Q: The target is thioredoxin from a Lentisphaerota bacterium.

Target sequence: MASIKEWDVKSFEEATASGVALVDFFAVWCGPCKMMMSVLEEAVAEFDESQVKVGKINIDECRELAVQYGIRTIPTFILFKDGQVADKLIGVQSRKALTNMIAGALE

Starting nanobody sequence: EVQLQASGGGFVQPGGSLRLSCAASGSSLRIGSAGWFRQAPGKEREFVSAITSSGGTTSYYADSVKGRFTISRDNSKNTVYLQMNSLRAEDTATYYCAPLIERPGSVTIEYWGQGTQVTVSS

Predicted complex (target, then binder):
């Protein structure tokens, strides 16, 4: 069962280098980001850790990543497949939107 | 386009206090939610404090400033304040305030006003 880990720049780079990875960009002062944590936990529970690596990036602690990926609106979800951005969702998302995003990358 | 101006910086000794102000540029803009950020020379900009208004007023603080800094808003003056007490040398930085544009399901930071210098020196 996949779980959500908090990444720093190094662990982000390791996790997104290959395979399928989903990244949740957030900030502590972001109310919608907090609402999304339980939804994201439910969505990722449908997958195994061998299928997808899931992490979150605090944009105030990892400013270089926020700049690199142009993150000005949060939450933002970016899906990586084989080291490249494959999909992006901005704002609060349904559980189904998140599971569809992951499942699409696994096909 | 929202522009916020930070002011109230200055030189202060360790243990001292300062109150920063964040006011909107122009007469028609109402400040709803705002964040304070700071940047020391050679370092990345970091979060200090935020006040949000969706679903009521909520305040947030970085761990490094909890218990020492207080964010507040005065709607009659359309101004957000950062009260900084028990200042330390590591609080030396340029302080910026920025609007937090709250929408259903997201928050955006789009504009940075000019900062105000805070220098804490023994």
């Amino acid at each position: 069962m996949a779980s959500i880990k908090e990444w720093d720049v190094k662990s982000f780079e390791e996790a997104t280098a290959s395979g399928v990875a989903l990244v949740d960009f957030f900030a502590v002062w972001c109310g919608p980001c907090k609402m999304m944590m339980s939804v994201l936990e439910e969505a990722v529970a449908e997958f195994d850790e061998s299928q997808v690596k899931v992490g979150k990036i605090n944009i105030d602690e990892c400013r270089e990543l926020a700049v690199q990926y142009g993150i000005r609106t949060i939450p933002t979800f970016i899906l990586f497949k084989d080291g490249q951005v494959a999909d992006k969702l901005i704002g609060v998302q349904s559980r189904k939107a998140l599971t569809n995003m992951i499942a699409g990358a696994l096909e | 386009e929202v522009q916020l101006q930070a002011s109230g910086g200055g030189f202060v000794q360790p243990g001292g206090s300062l109150r920063l102000s964040c006011a909107a540029s122009g007469s028609s803009l109402r400040i709803g939610s705002a964040g304070w950020f700071r940047q020391a020379p050679g370092k990345e900009r970091e979060f200090v404090s935020a006040i949000t208004s969706s679903g009521g007023t909520t305040s947030y603080y970085a761990d490094s400033v909890k218990g020492r800094f207080t964010i507040s808003r005065d709607n009659s003056k359309n101004t957000v304040y950062l009260q900084m007490n028990s200042l330390r040398a590591e609080d030396t930085a340029t302080y910026y305030c920025a609007p937090l544009i709250e929408r259903p399901g997201s928050v955006t930071i789009e504009y940075w006003g000019q900062g105000t210098q805070v220098t804490v020196s023994s």

A: All the structures described here, and every gain, loss or neutral effect, are computational estimates rather than measurements.

Q: In the first step, is complex formation with the target favoured or disfavoured by L100Y+E110R?

A: Strongly disfavoured, the prediction says. In the starting binder's CDR3 loop, L100 rests against target W29 and E110 forms a salt bridge with target R72. The variant has no reliable modelled position, so its contacts are unknown. An arginine facing R72 could turn attraction into repulsion, but the tyrosine may contribute too. The starting design remains the running best.

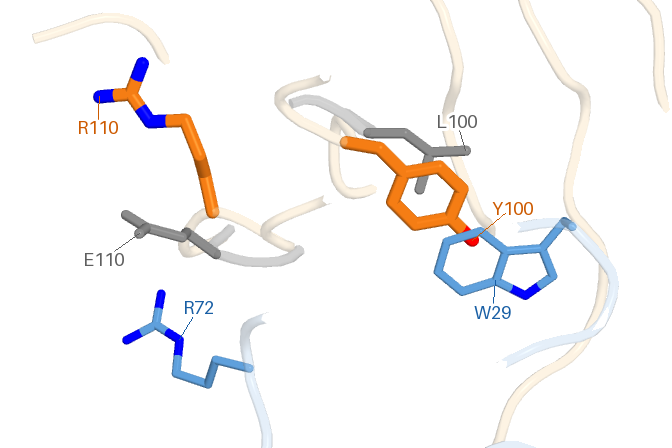
L100Y+E110R beside target W29 and R72, with old side chains in gray, new ones in orange and target residues in blue. Dashes in these pictures mark polar contacts in a single prediction; the text goes by what most predictions agree on, which may be fewer bonds.

Q: Is the nanobody a worse binder after V107F+T108S than the running best is?

A: Yes, it is predicted to bind far worse. In CDR3, F107 keeps valine's contacts with target W29, C30 and P32 and its backbone hydrogen bond to I74. S108 still hydrogen-bonds to target T73 but loses threonine's packing against R72 and T73. The ring may be too bulky, or the missing methyl group may matter. Neither swap is kept.

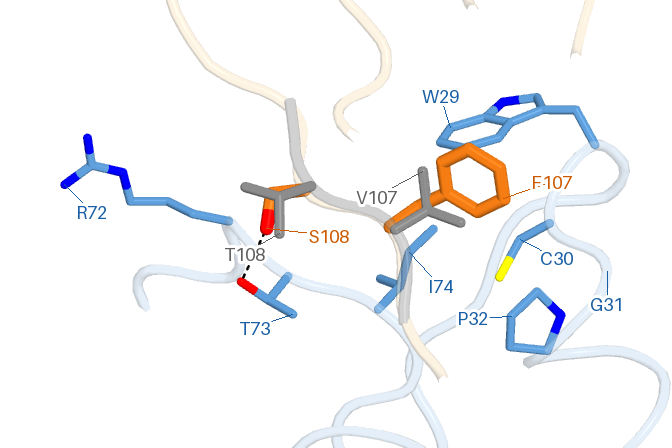
V107F+T108S with target W29, C30, P32, R72, T73 and I74.

Q: Is the L100F+E110G variant a weaker or stronger partner for the target?

A: Stronger, by the prediction, and it becomes the running best. F100 lies against target W29 as leucine does, and an aromatic ring may suit that broad indole better. G110 gives up the salt bridge and only grazes target R72, but binder Y111 now packs against that arginine. Framework F47 also loses contact with target V28. The salt bridge seems dispensable here, though neither swap can take sole credit.

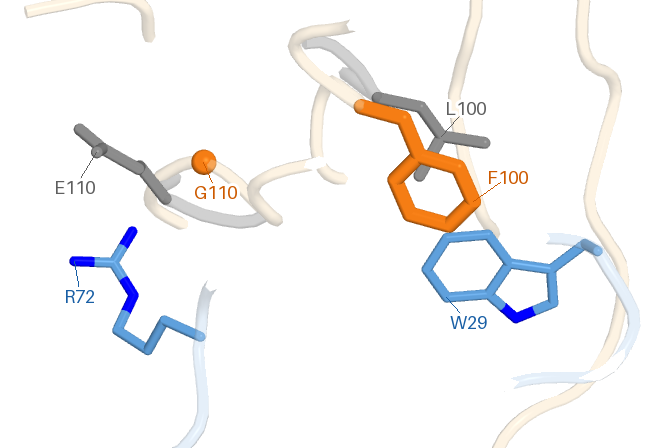
L100F+E110G with target W29 and R72.

Q: Does T52I+S106N favour or disfavour complex formation?

A: It favours it in the model, and both swaps carry forward. In CDR2, T52 hardly reaches target W29, whereas the larger, nonpolar I52 packs against it. In CDR3, S106 only brushes target P32, T73, I74, P75 and G91, while N106 settles against T73. A like-charge approach between binder E44 and target E64 also disappears. Any of these changes could help.

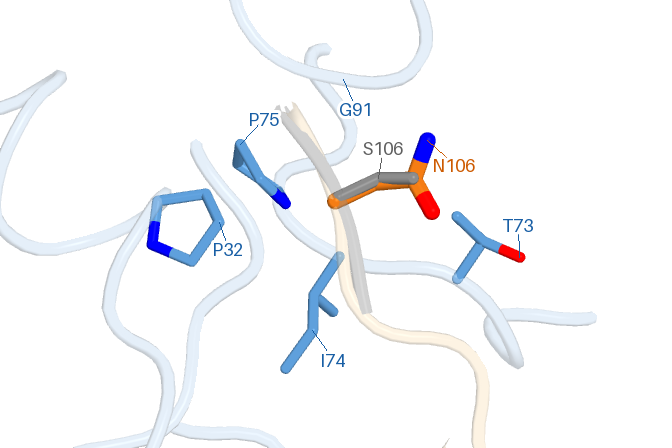
S106N among target P32, T73, I74, P75 and G91.

Q: Does F100L+V107H make a worse binder than the running best?

A: Yes, computed binding is much worse, and the pair is dropped. L100 still touches target W29. H107 keeps valine's contacts with target W29 and P32 and the backbone bond to I74, and adds C30, so the contacts alone do not explain the loss. A polar imidazole may suit this nonpolar patch poorly, and giving up the ring at binder position 100 may also cost something.

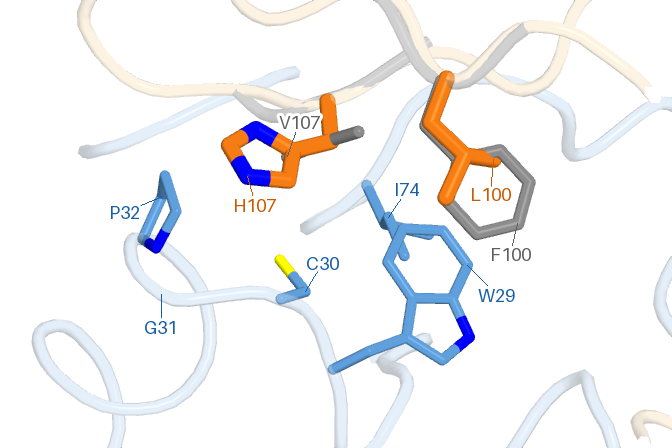
F100L+V107H with target W29, C30, P32 and I74.

Q: Is the I52V+F100L+T108I variant a weaker or stronger partner?

A: Far weaker, it appears from the model, so the running best stands. The shorter V52 nearly loses touch with target W29, while L100 still meets it. I108 packs against target T73 but has no hydroxyl to keep threonine's hydrogen bond. Thinner coverage of the tryptophan and the lost bond are both plausible causes.

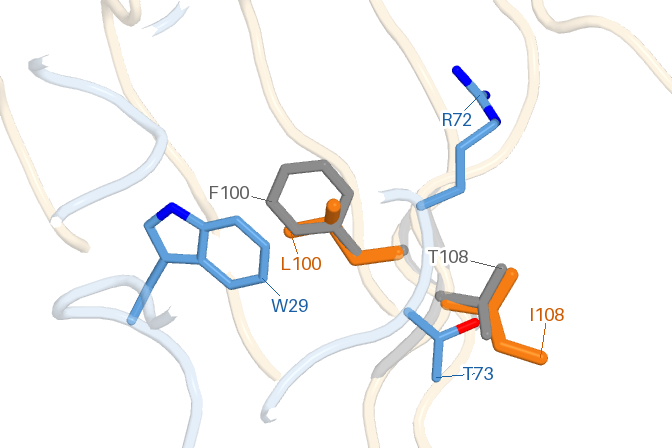
F100L+T108I with target W29, R72 and T73.

Q: Is complex formation favoured or disfavoured by V107I+Y111L?

A: Neither; predicted formation is about the same, and the swaps are not adopted. I107 keeps valine's contacts and also reaches target C30. At the end of CDR3, L111 loses most of tyrosine's contact with target R72, while binder E1 gains a salt bridge to that arginine. Position 107 seems to tolerate a similar branched, nonpolar side chain, although gains and losses could be cancelling.

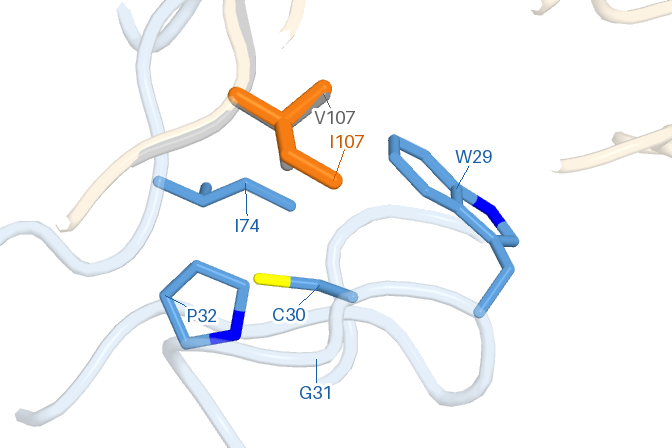
V107I with target W29, C30, P32 and I74.

Q: After L29R+A34V+I52M, is the nanobody a worse binder than the running best?

A: No, it is predicted to bind better, and all three swaps join the running best. Binder positions 29 and 34, in CDR1, make no lasting contact with the target before or after. M52 lies against target W29, as isoleucine does. Flexible methionine might fit the ring more closely, or the CDR1 swaps might act indirectly, but the contacts leave the gain unexplained.

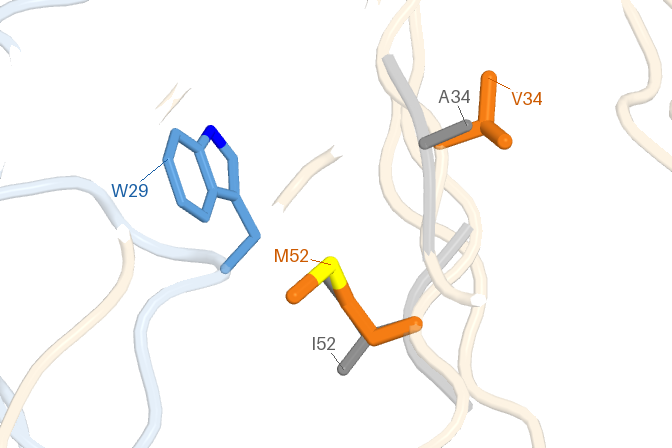
A34V+I52M with target W29.

Q: Does F100M+I109Y make a weaker or stronger partner?

A: A much weaker one in the prediction, and it is set aside. M100 stays against target W29. In CDR3, Y109 retains isoleucine's contact with W29 and its backbone hydrogen bonds to target R72, while adding packing against I59 and R72 and a hydrogen bond to D60. Extra contacts need not mean a better fit: the tyrosine may crowd the site, or losing binder F100 may outweigh them.

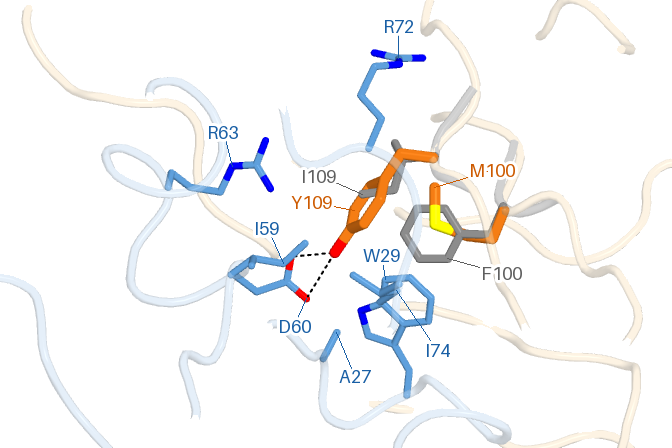
F100M+I109Y with target W29, I59, D60 and R72.

Q: Is formation of the complex favoured or disfavoured by V107E+I109P?

A: Heavily disfavoured, as computed, so neither swap stays. In the running best, V107 and I109 both lean on target W29 and make backbone hydrogen bonds to I74 and R72, respectively. The variant cannot be placed with confidence, but chemistry suggests two problems. Glutamate brings a charge to a nonpolar patch, and proline lacks the amide hydrogen that a backbone needs to donate a hydrogen bond.

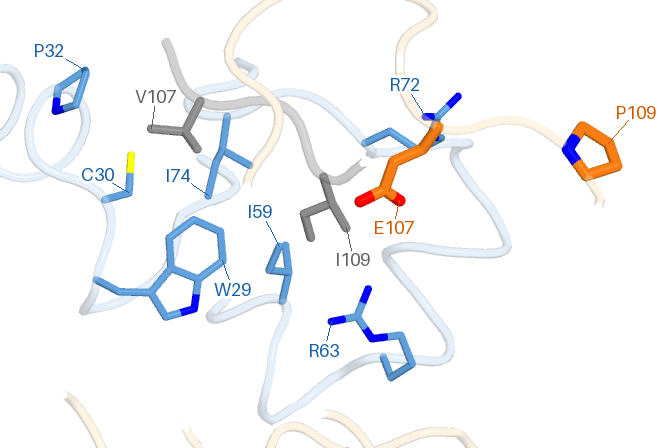
V107E+I109P laid onto the earlier design's pose, with target W29, P32, R72 and I74.

Q: Is binding worse with F100Y+G105L+T108D than with the running best?

A: Yes, it is expected to be far worse, and the running best holds. Before the swaps, F100 meets target W29, G105 in CDR3 bonds to the backbone of target V92, and T108 hydrogen-bonds to target T73. No dependable arrangement emerges afterwards. Leucine may restrict a loop shape that glycine allows, but the new hydroxyl at 100 or charge at 108 could also be responsible.

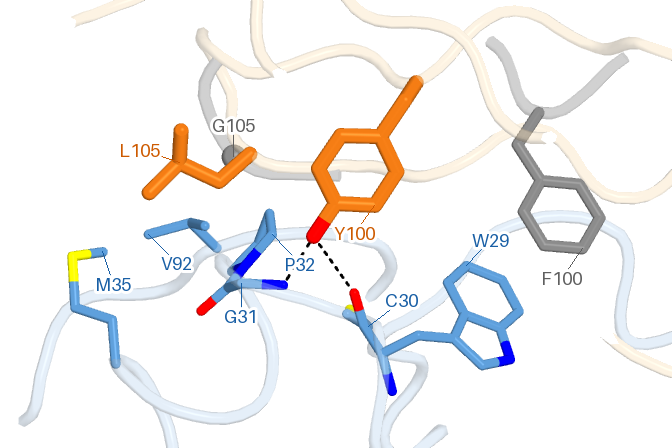
F100Y+G105L with target W29, P32, M35 and V92.

Q: Is the F100M+G110D variant a weaker or stronger partner for the target?

A: Weaker, according to the model, and it is not kept. M100 still contacts target W29. D110 forms no steady contact where glycine grazes target R72, so restoring a negative charge does not restore the salt bridge. The result fits a preference for phenylalanine at binder position 100, without isolating it.

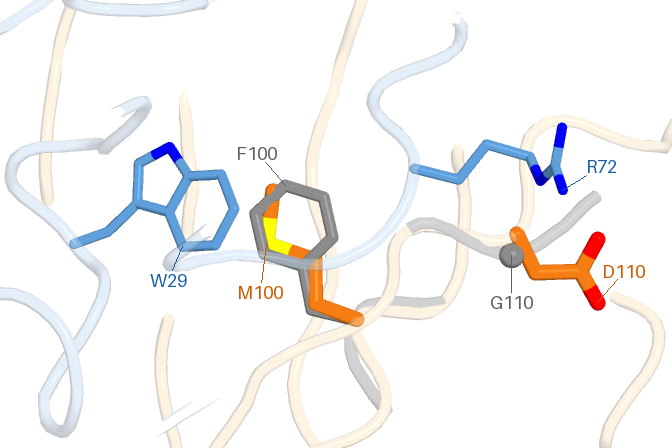
F100M+G110D with target W29 and R72.

Q: Does M52W+N106G+G110F favour or disfavour the complex?

A: It sharply disfavours it in the prediction, leaving the running best unchanged. There, M52 sits against target W29, N106 rests on target T73, and G110 skims target R72. The variant's placement is too uncertain to read contacts from. Two large rings may be hard to accommodate, and glycine at 106 removes a contacting side chain and may loosen the loop.

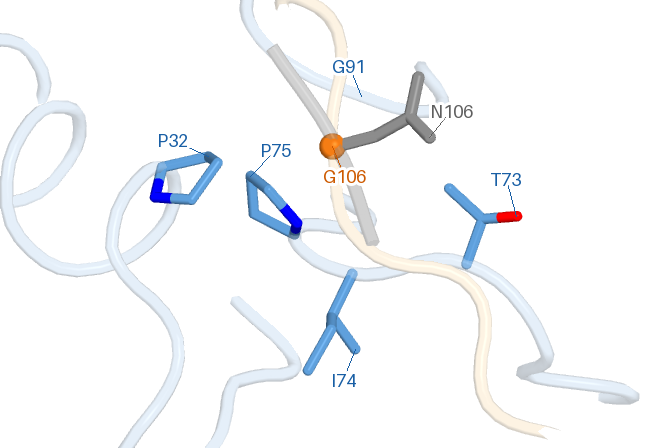
N106G with target P32, T73, I74, P75 and G91.

Q: Is the nanobody a worse binder after I109S+G110S?

A: Yes, modelled binding is far worse, and both swaps are discarded. No trustworthy complex emerges for comparison. Small, polar serine is a poor substitute for the nonpolar surface that I109 offers target W29. G110 hardly touches target R72, so any cost at that binder position might come from loop shape.

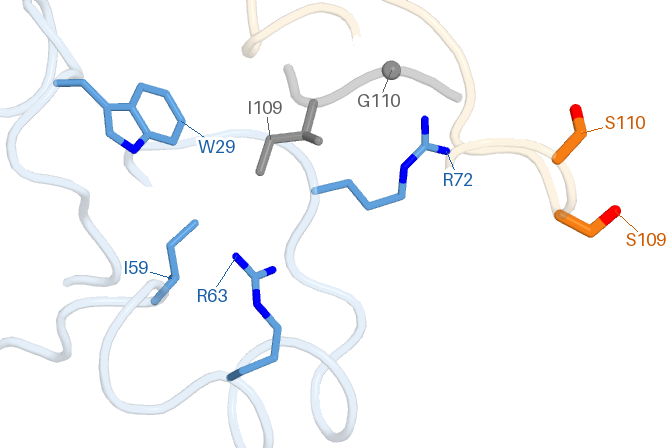
I109S+G110S laid onto the earlier design's pose, with target W29, I59, R63 and R72.

Q: Is A50G+F100Y+T108V a weaker or stronger partner?

A: Much weaker, the prediction suggests, so the running best stays. In CDR2, A50 touches target W29, and glycine loses that contact. Y100 still lies against the tryptophan. V108 has nearly threonine's shape but no hydroxyl, and it packs against target T73 in place of hydrogen-bonding. Either lost interaction could matter, as could the tyrosine's added polarity.

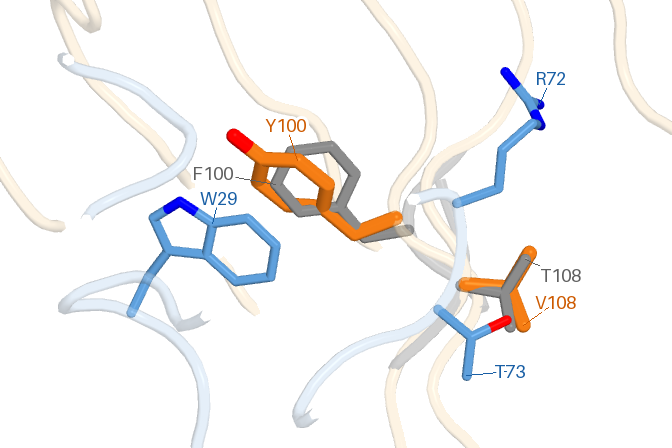
F100Y+T108V with target W29, R72 and T73.

Q: Is complex formation favoured or disfavoured by G105W+T108A?

A: Strongly disfavoured in the model, and the pair is left behind. The running best has hydrogen bonds from G105 to target V92 and from T108 to target T73, whereas the variant has no convincing bound position. Alanine cannot make a side-chain hydrogen bond, and tryptophan may not fit where glycine brings the two backbones together.

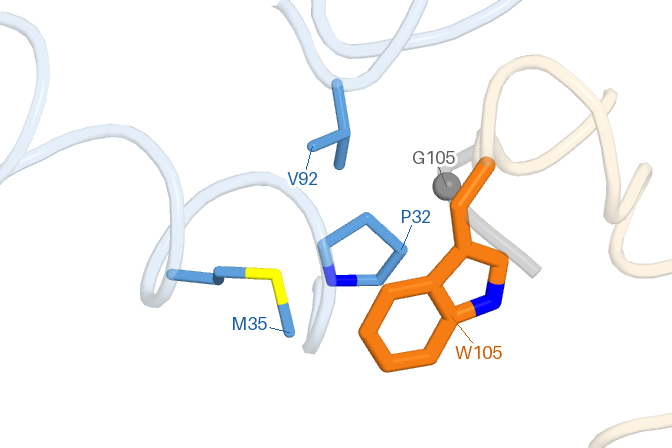
G105W with target P32, M35 and V92.

Q: Which design is best overall?

A: The one carrying L29R+A34V+T52M+L100F+S106N+E110G relative to the start. It is predicted to bind far better than the starting nanobody, with a confidently modelled interface.

Its sequence: EVQLQASGGGFVQPGGSLRLSCAASGSSRRIGSVGWFRQAPGKEREFVSAIMSSGGTTSYYADSVKGRFTISRDNSKNTVYLQMNSLRAEDTATYYCAPFIERPGNVTIGYWGQGTQVTVSS

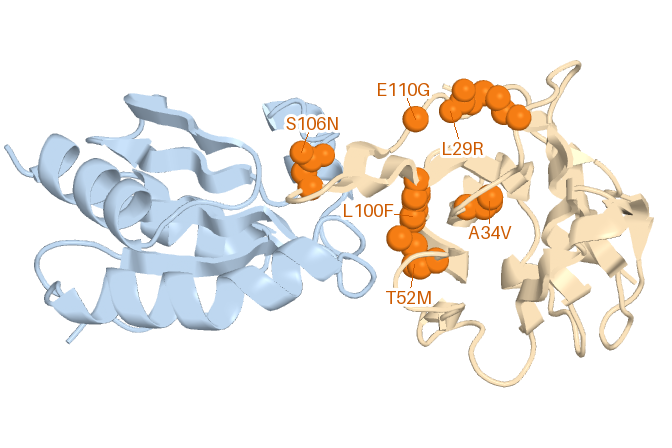
The whole final complex, with the target in pale blue, the binder in pale orange and side chains that differ from the start as orange spheres.

Q: What does this target want from a binder?

A: The predictions favour nonpolar and aromatic side chains gathered around target W29: binder F47, A50, M52, Y60, F100, V107 and I109. The improving steps bring phenylalanine to position 100 and isoleucine, then methionine, to 52. Positions 107 and 109 seem to suit branched aliphatic residues, with valine or isoleucine at 107 and isoleucine at 109.

They also favour a CDR3 whose backbone bonds to the target's, from G105 to V92, V107 to I74 and I109 to R72. Beside these, binder N106 packs against target T73 and binder T108 hydrogen-bonds to it, while framework Y60 hydrogen-bonds to target K34. Glycine serves at binder position 110, with no salt bridge needed there.

Every step combines swaps, so individual preferences remain inferences. With that limit, the predictions argue against bulk at 105, aromatic or polar residues at 107, replacing threonine at 108, putting proline, serine or tyrosine at 109, and trimming the side chains that surround target W29.